Interviewer: The target is a toxin from Candidatus Kaiserbacteria: MRWPFTGLRIEWSEEKNLKLIRARGVSFDDVVRAIEEDQFIDLIPHWDERKYSHQKAIVVLLNGYIHVVPCVVDKEKVFFKTIFPSRKIAQKYLSNS

The starting antibody Fv, numbered sequentially along each chain (H: and L:), is: VH: QVQLQQSGPEVVKPGASVKMSCKASGYTFTDYFMHWVRQKPGQGLDWIGYISPADDMTDYDEKFKGKATLTSDTSTSTAYMELSSLRSEDTAVYYCARNLPPRQPFTGFEYWGQGTLVTVSS VL: DIVMTQSPDSLAVSLGERVTMNCKSSQSLKIGKKSKDYLAWYQQKPGQSPKLLIYWASTRASGVPDRFSGSGSGTDFTLTISSVQAEDVAVYYCQQYLYSFTFGGGTKLEIK

All structures and effects here are computational predictions, judged at the interface rather than measured.

The first trial is H:p.Asp59Glu, replacing an aspartate salt-bridged to target Arg87. Tell me whether it affects binding.

Designer: It seems to: predicted binding weakens sharply, and no reliable pose emerges. The charge is unchanged, so glutamate's extra length probably fits poorly.

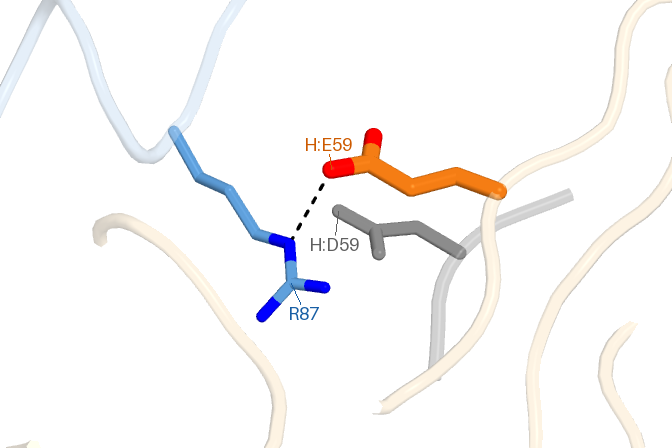
H:p.Asp59Glu beside target Arg87, with the old side chain gray, the new one orange and target residues blue. In every panel, a dashed line is a polar contact in that particular model; the text goes by what most predictions agree on, which may be fewer bonds.

Interviewer: Next come L:p.Gly32Asn, L:p.Tyr38Phe, L:p.Tyr97Phe and L:p.Tyr99Phe. L:Tyr38 meets target Gly64 and Tyr65, L:Tyr99 meets target Arg87, Gln91 and Leu94, and the others lack steady contacts. Would this variant be preferred?

Designer: Yes, it is predicted to bind better and becomes the template, the design to build on. L:Phe38 and L:Phe99 keep the packing, though a hydrogen bond to target Gly64's backbone goes. L:Asn32 grazes target Leu61. The rings may matter more than their hydroxyls, but no single replacement can take credit.

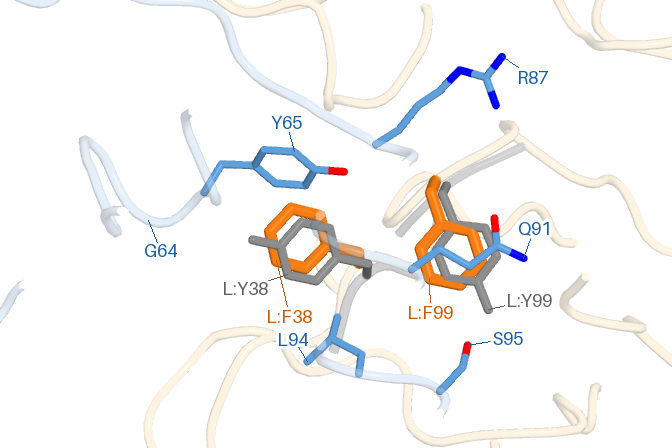
L:p.Tyr99Phe and L:p.Tyr38Phe with target Gly64, Tyr65, Arg87, Gln91 and Leu94.

Interviewer: H:Phe106 lies against target Tyr65, Pro85 and Arg87, and L:Ser100 hydrogen-bonds to that arginine. Is H:p.Phe106Ile with L:p.Ser100His neutral?

Designer: No, it is predicted to be very detrimental, with no dependable placement. Losing the flat ring or crowding the arginine could each be responsible.

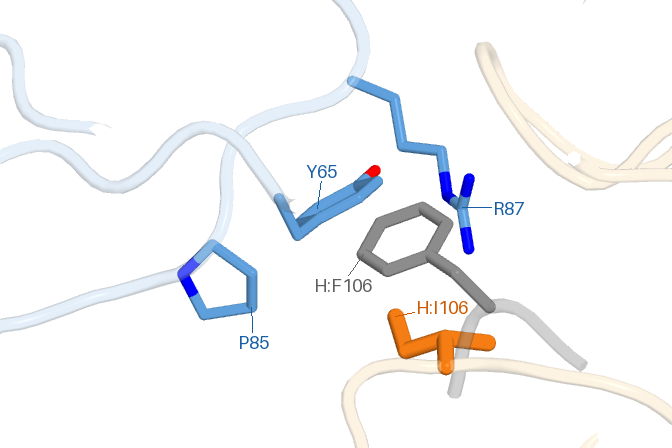
H:p.Phe106Ile with target Tyr65, Pro85 and Arg87.

Interviewer: L:Phe99 rests on the target helix at Arg87, Gln91 and Leu94. Frankly, is L:p.Phe99Gln bad news?

Designer: Yes, modelled binding suffers badly, and the pose is uncertain. A polar amide is probably poor cover for the leucine and neighbouring side-chain carbons.

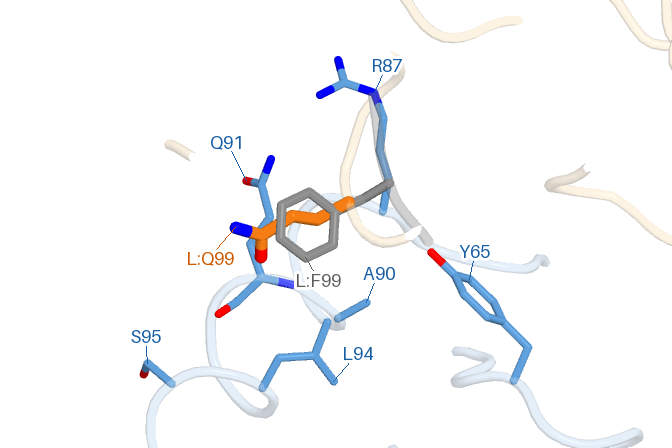
L:p.Phe99Gln with target Arg87, Ala90, Gln91 and Leu94.

Interviewer: Now H:p.Phe33Trp, H:p.Tyr50Ser, H:p.Asp59Glu and L:p.Ser100Thr. The first two positions graze target Ala23 and Pro85 respectively, and the others bond with target Arg87. Should I worry?

Designer: Yes, binding is predicted to worsen greatly, leaving no trustworthy contacts. The glutamate, already harmful alone, may suffice to explain it.

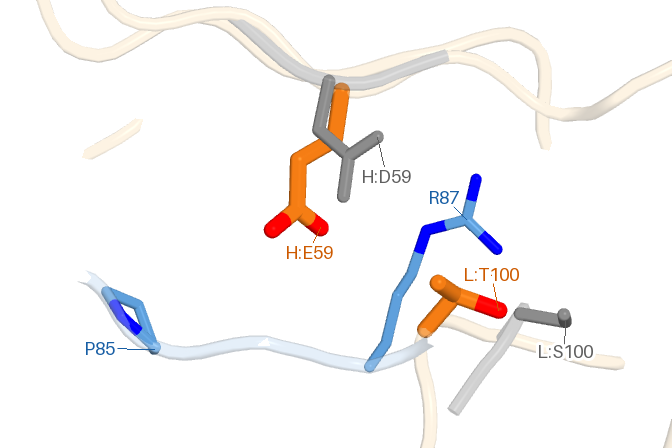
H:p.Asp59Glu and L:p.Ser100Thr, superimposed on the template, with target Pro85 and Arg87.

Interviewer: H:p.Asp59Glu with H:p.Phe106Leu changes the salt-bridge partner of target Arg87 and the ring against target Tyr65, Pro85 and Arg87. Does binding change?

Designer: It seems to: computed binding falls steeply, without a settled pose. With that glutamate present again, the leucine's own effect is unknown.

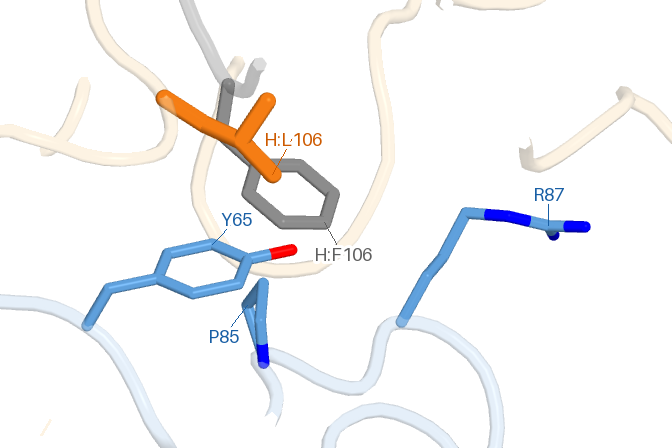
H:p.Phe106Leu with target Tyr65, Pro85 and Arg87.

Interviewer: H:Tyr50 brushes target Pro85, while L:Ile31 nestles against target Leu61, Tyr65 and Leu94. Would H:p.Tyr50Asp with L:p.Ile31Tyr beat the template?

Designer: No, the template is expected to bind far better, and the variant cannot be placed reliably. Burying a charge or forcing a ring into that hydrophobic cluster might be the cost.

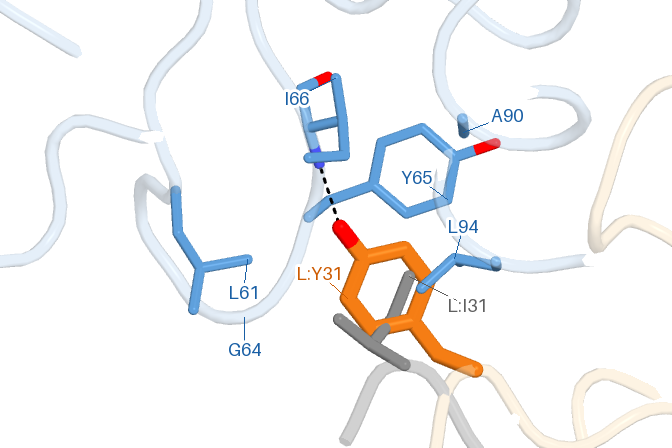
L:p.Ile31Tyr with target Leu61, Tyr65 and Leu94.

Interviewer: L:p.Phe99Leu removes the ring facing target Arg87, Gln91 and Leu94. Is that neutral?

Designer: Yes, predicted binding is about the same, and the template stays. Leucine keeps target Gln91 and Leu94, trading Arg87 for Ala90. Compared with glutamine, it suggests this position needs hydrophobic bulk, though not necessarily a ring.

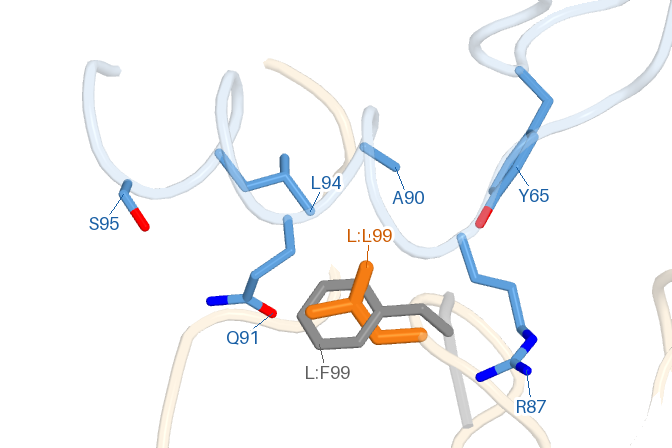
L:p.Phe99Leu with target Arg87, Ala90, Gln91 and Leu94.

Interviewer: H:Tyr50 only skims target Pro85. Is H:p.Tyr50Trp bad news?

Designer: Yes, predicted binding suffers heavily, with no clear pose. That faint contact doesn't explain it; perhaps the larger ring disturbs neighbouring antibody loops.

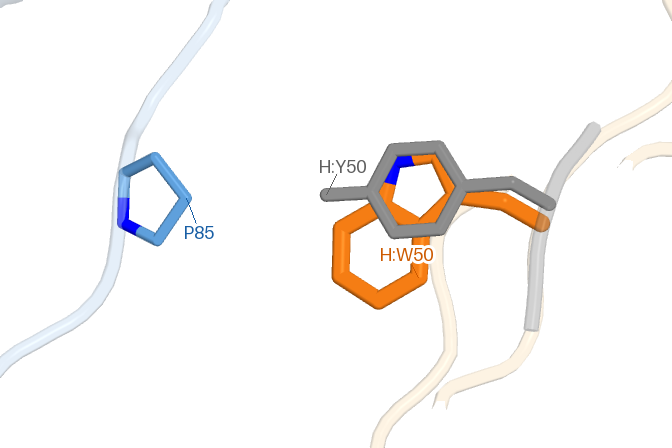
H:p.Tyr50Trp with target Pro85.

Interviewer: Consider H:p.Met34Leu, L:p.Ile31Phe, L:p.Phe99Tyr and L:p.Phe101Trp. Only L:Ile31, on target Leu61, Tyr65 and Leu94, and L:Phe99, on the target helix, make steady contact. Should I fear for binding?

Designer: Yes, it is predicted to worsen markedly, and the arrangement is unresolved. A ring replacing L:Ile31 is again a suspect, but these replacements cannot be separated.

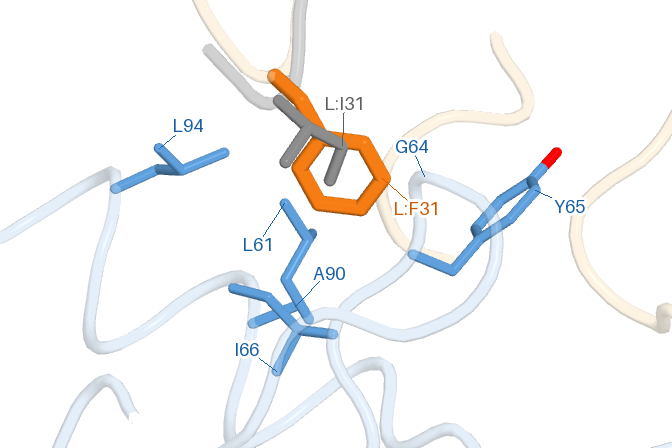
L:p.Ile31Phe with target Leu61, Tyr65 and Leu94.

Interviewer: H:Asp55 salt-bridges target Arg24, H:Arg103 hydrogen-bonds to target Arg22's backbone, and both touch target Ala23. Tell me whether H:p.Asp55Leu with H:p.Arg103Tyr matters.

Designer: It seems to: modelled binding weakens greatly, with no credible pose. Both charges disappear, probably removing polar anchors at this helix end.

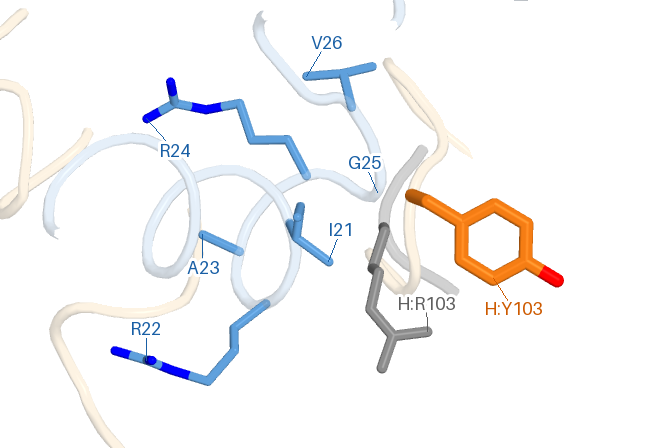
H:p.Arg103Tyr with target Arg22, Ala23 and Arg24.

Interviewer: H:p.Arg103Lys changes only that arginine, which meets target Arg22, Ala23 and Arg24. Would it be preferred?

Designer: Yes, it is predicted to bind better and becomes the template. Lysine merely brushes target Asn63, while H:Asp55 gains a salt bridge to target Lys16 and packing on target Ala23 recedes. Lysine's own contacts don't explain the gain.

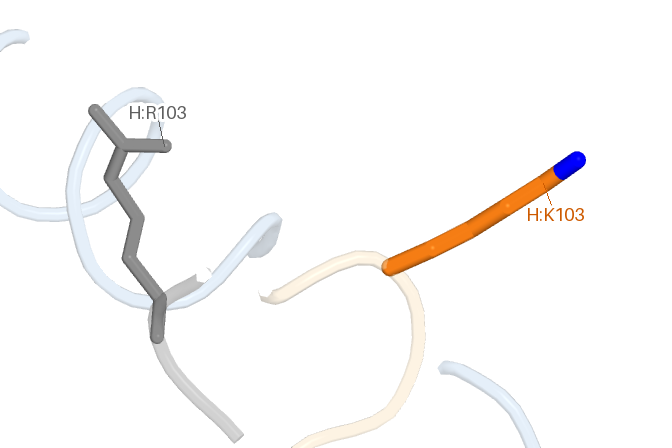
H:p.Arg103Lys in superimposed binders, with no target residue close enough to draw.

Interviewer: H:Gln104 now hydrogen-bonds to target Asn63's backbone. Is H:p.Gln104Arg neutral?

Designer: No, it is detrimental in the prediction. Arginine only grazes that asparagine, and the bridge from H:Asp55 to target Lys16 disappears. The shorter, neutral amide probably fits this loop better.

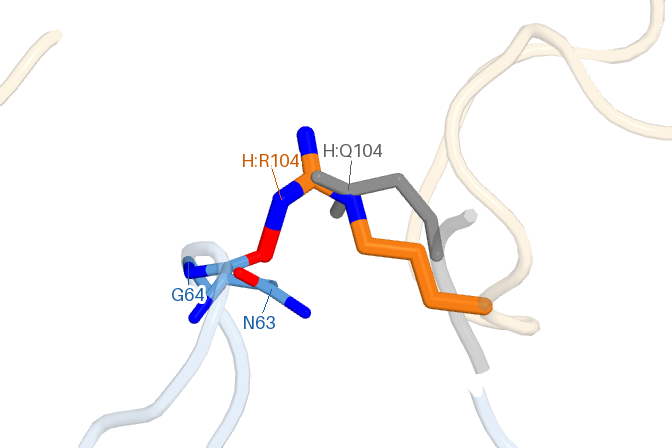
H:p.Gln104Arg with target Asn63 and Gly64.

Interviewer: Neither H:Thr58 nor H:Pro101 steadily touches the target. Are H:p.Thr58Ile and H:p.Pro101Val together bad news?

Designer: No, good news: predicted binding rises, and both join the template. Neither makes steady contact, but H:Ala54 and H:Asp55 regain target Ala23, H:Met57 shifts from target Arg24 to Pro85, and the bridge to target Lys16 goes. An indirect effect on loop shape seems plausible.

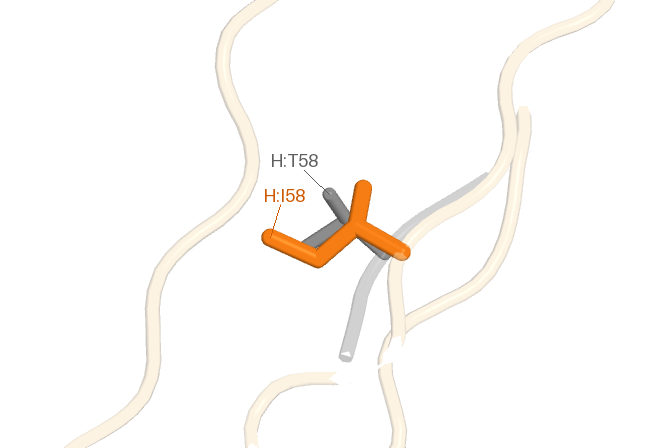
H:p.Thr58Ile in superimposed binders, with no target residue close enough to draw.

Interviewer: H:Ser52 has no steady contact, and L:Phe99 now covers target Ala90, Gln91 and Leu94. Should H:p.Ser52Asn with L:p.Phe99Tyr worry me?

Designer: No, the pair is expected to enhance binding, and both are kept. H:Asn52 hydrogen-bonds to target Ala23's backbone, perhaps thanks to its longer reach. The restored L:Tyr99 adds target Arg87 to its packing. Either or both could help.

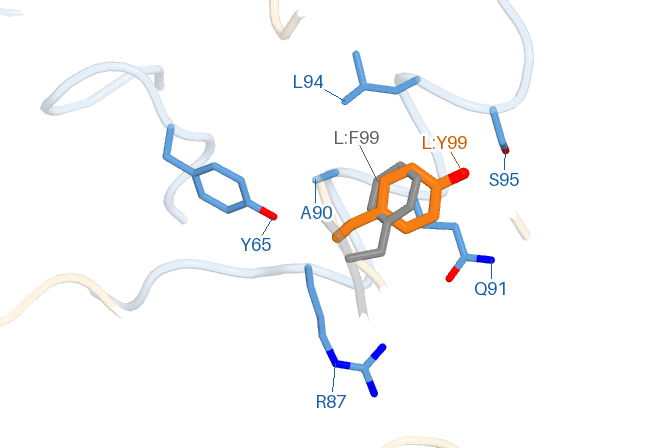
L:p.Phe99Tyr with target Arg87, Ala90, Gln91 and Leu94.

Interviewer: Take H:p.Tyr50Lys, H:p.Asp55Asn, H:p.Phe106Pro and L:p.Phe38Leu. H:Tyr50 now lacks steady contact, and H:Asp55 holds target Ala23 and Arg24. Both phenylalanines touch target Tyr65, with H:Phe106 also reaching target Pro85 and Arg87. Is binding affected?

Designer: It seems so: computed binding drops sharply, with no reliable pose. Giving up a salt bridge and two packing rings could explain it, though none is isolated.

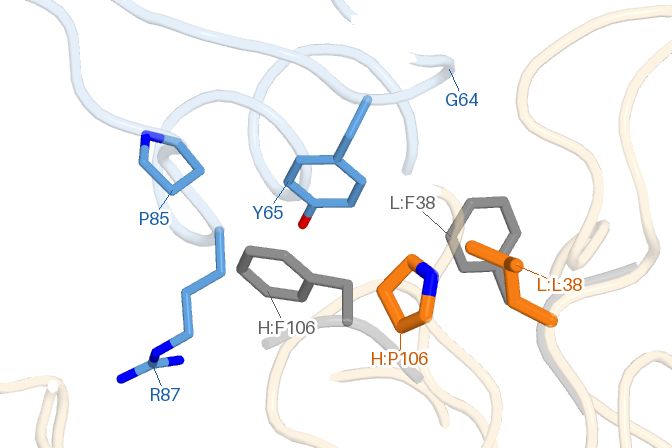
H:p.Phe106Pro and L:p.Phe38Leu, superimposed on the template, with target Gly64, Tyr65, Pro85 and Arg87.

Interviewer: Which design is best overall?

Designer: The one carrying H:p.Ser52Asn, H:p.Thr58Ile, H:p.Pro101Val, H:p.Arg103Lys, L:p.Gly32Asn, L:p.Tyr38Phe and L:p.Tyr97Phe. Its interface is confidently modelled, and it is predicted to bind far better than the start: VH: QVQLQQSGPEVVKPGASVKMSCKASGYTFTDYFMHWVRQKPGQGLDWIGYINPADDMIDYDEKFKGKATLTSDTSTSTAYMELSSLRSEDTAVYYCARNLVPKQPFTGFEYWGQGTLVTVSS VL: DIVMTQSPDSLAVSLGERVTMNCKSSQSLKINKKSKDFLAWYQQKPGQSPKLLIYWASTRASGVPDRFSGSGSGTDFTLTISSVQAEDVAVYYCQQFLYSFTFGGGTKLEIK

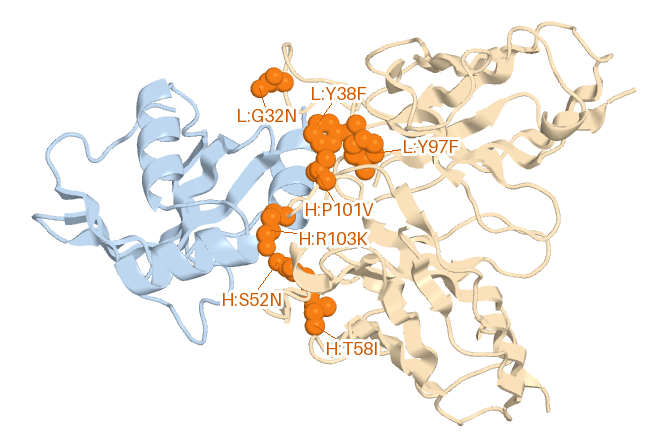
The final complex, with the target pale blue, the binder pale orange and side chains differing from the start as orange spheres.

Interviewer: What does this target want from a binder?

Designer: The predictions favor hydrophobic packing flanked by polar anchors. Target Tyr65 is covered by aromatic H:Phe106 and L:Phe38 and aliphatic L:Ile31. The target helix around Leu94 accepts tyrosine, phenylalanine or leucine at L:99.

Short acidic side chains, H:Asp59 and H:Asp55, pair with target Arg87 and Arg24 respectively. In the final model, the hydrogen-bond donors H:Asn52 and H:Lys103 reach the target backbone at Ala23 and Arg22.

Single replacements argue against glutamate at H:59, tryptophan at H:50, arginine at H:104 and glutamine at L:99. The predictions also favor keeping the ring at H:106 and avoiding one at L:31, though that evidence comes only from combined replacements.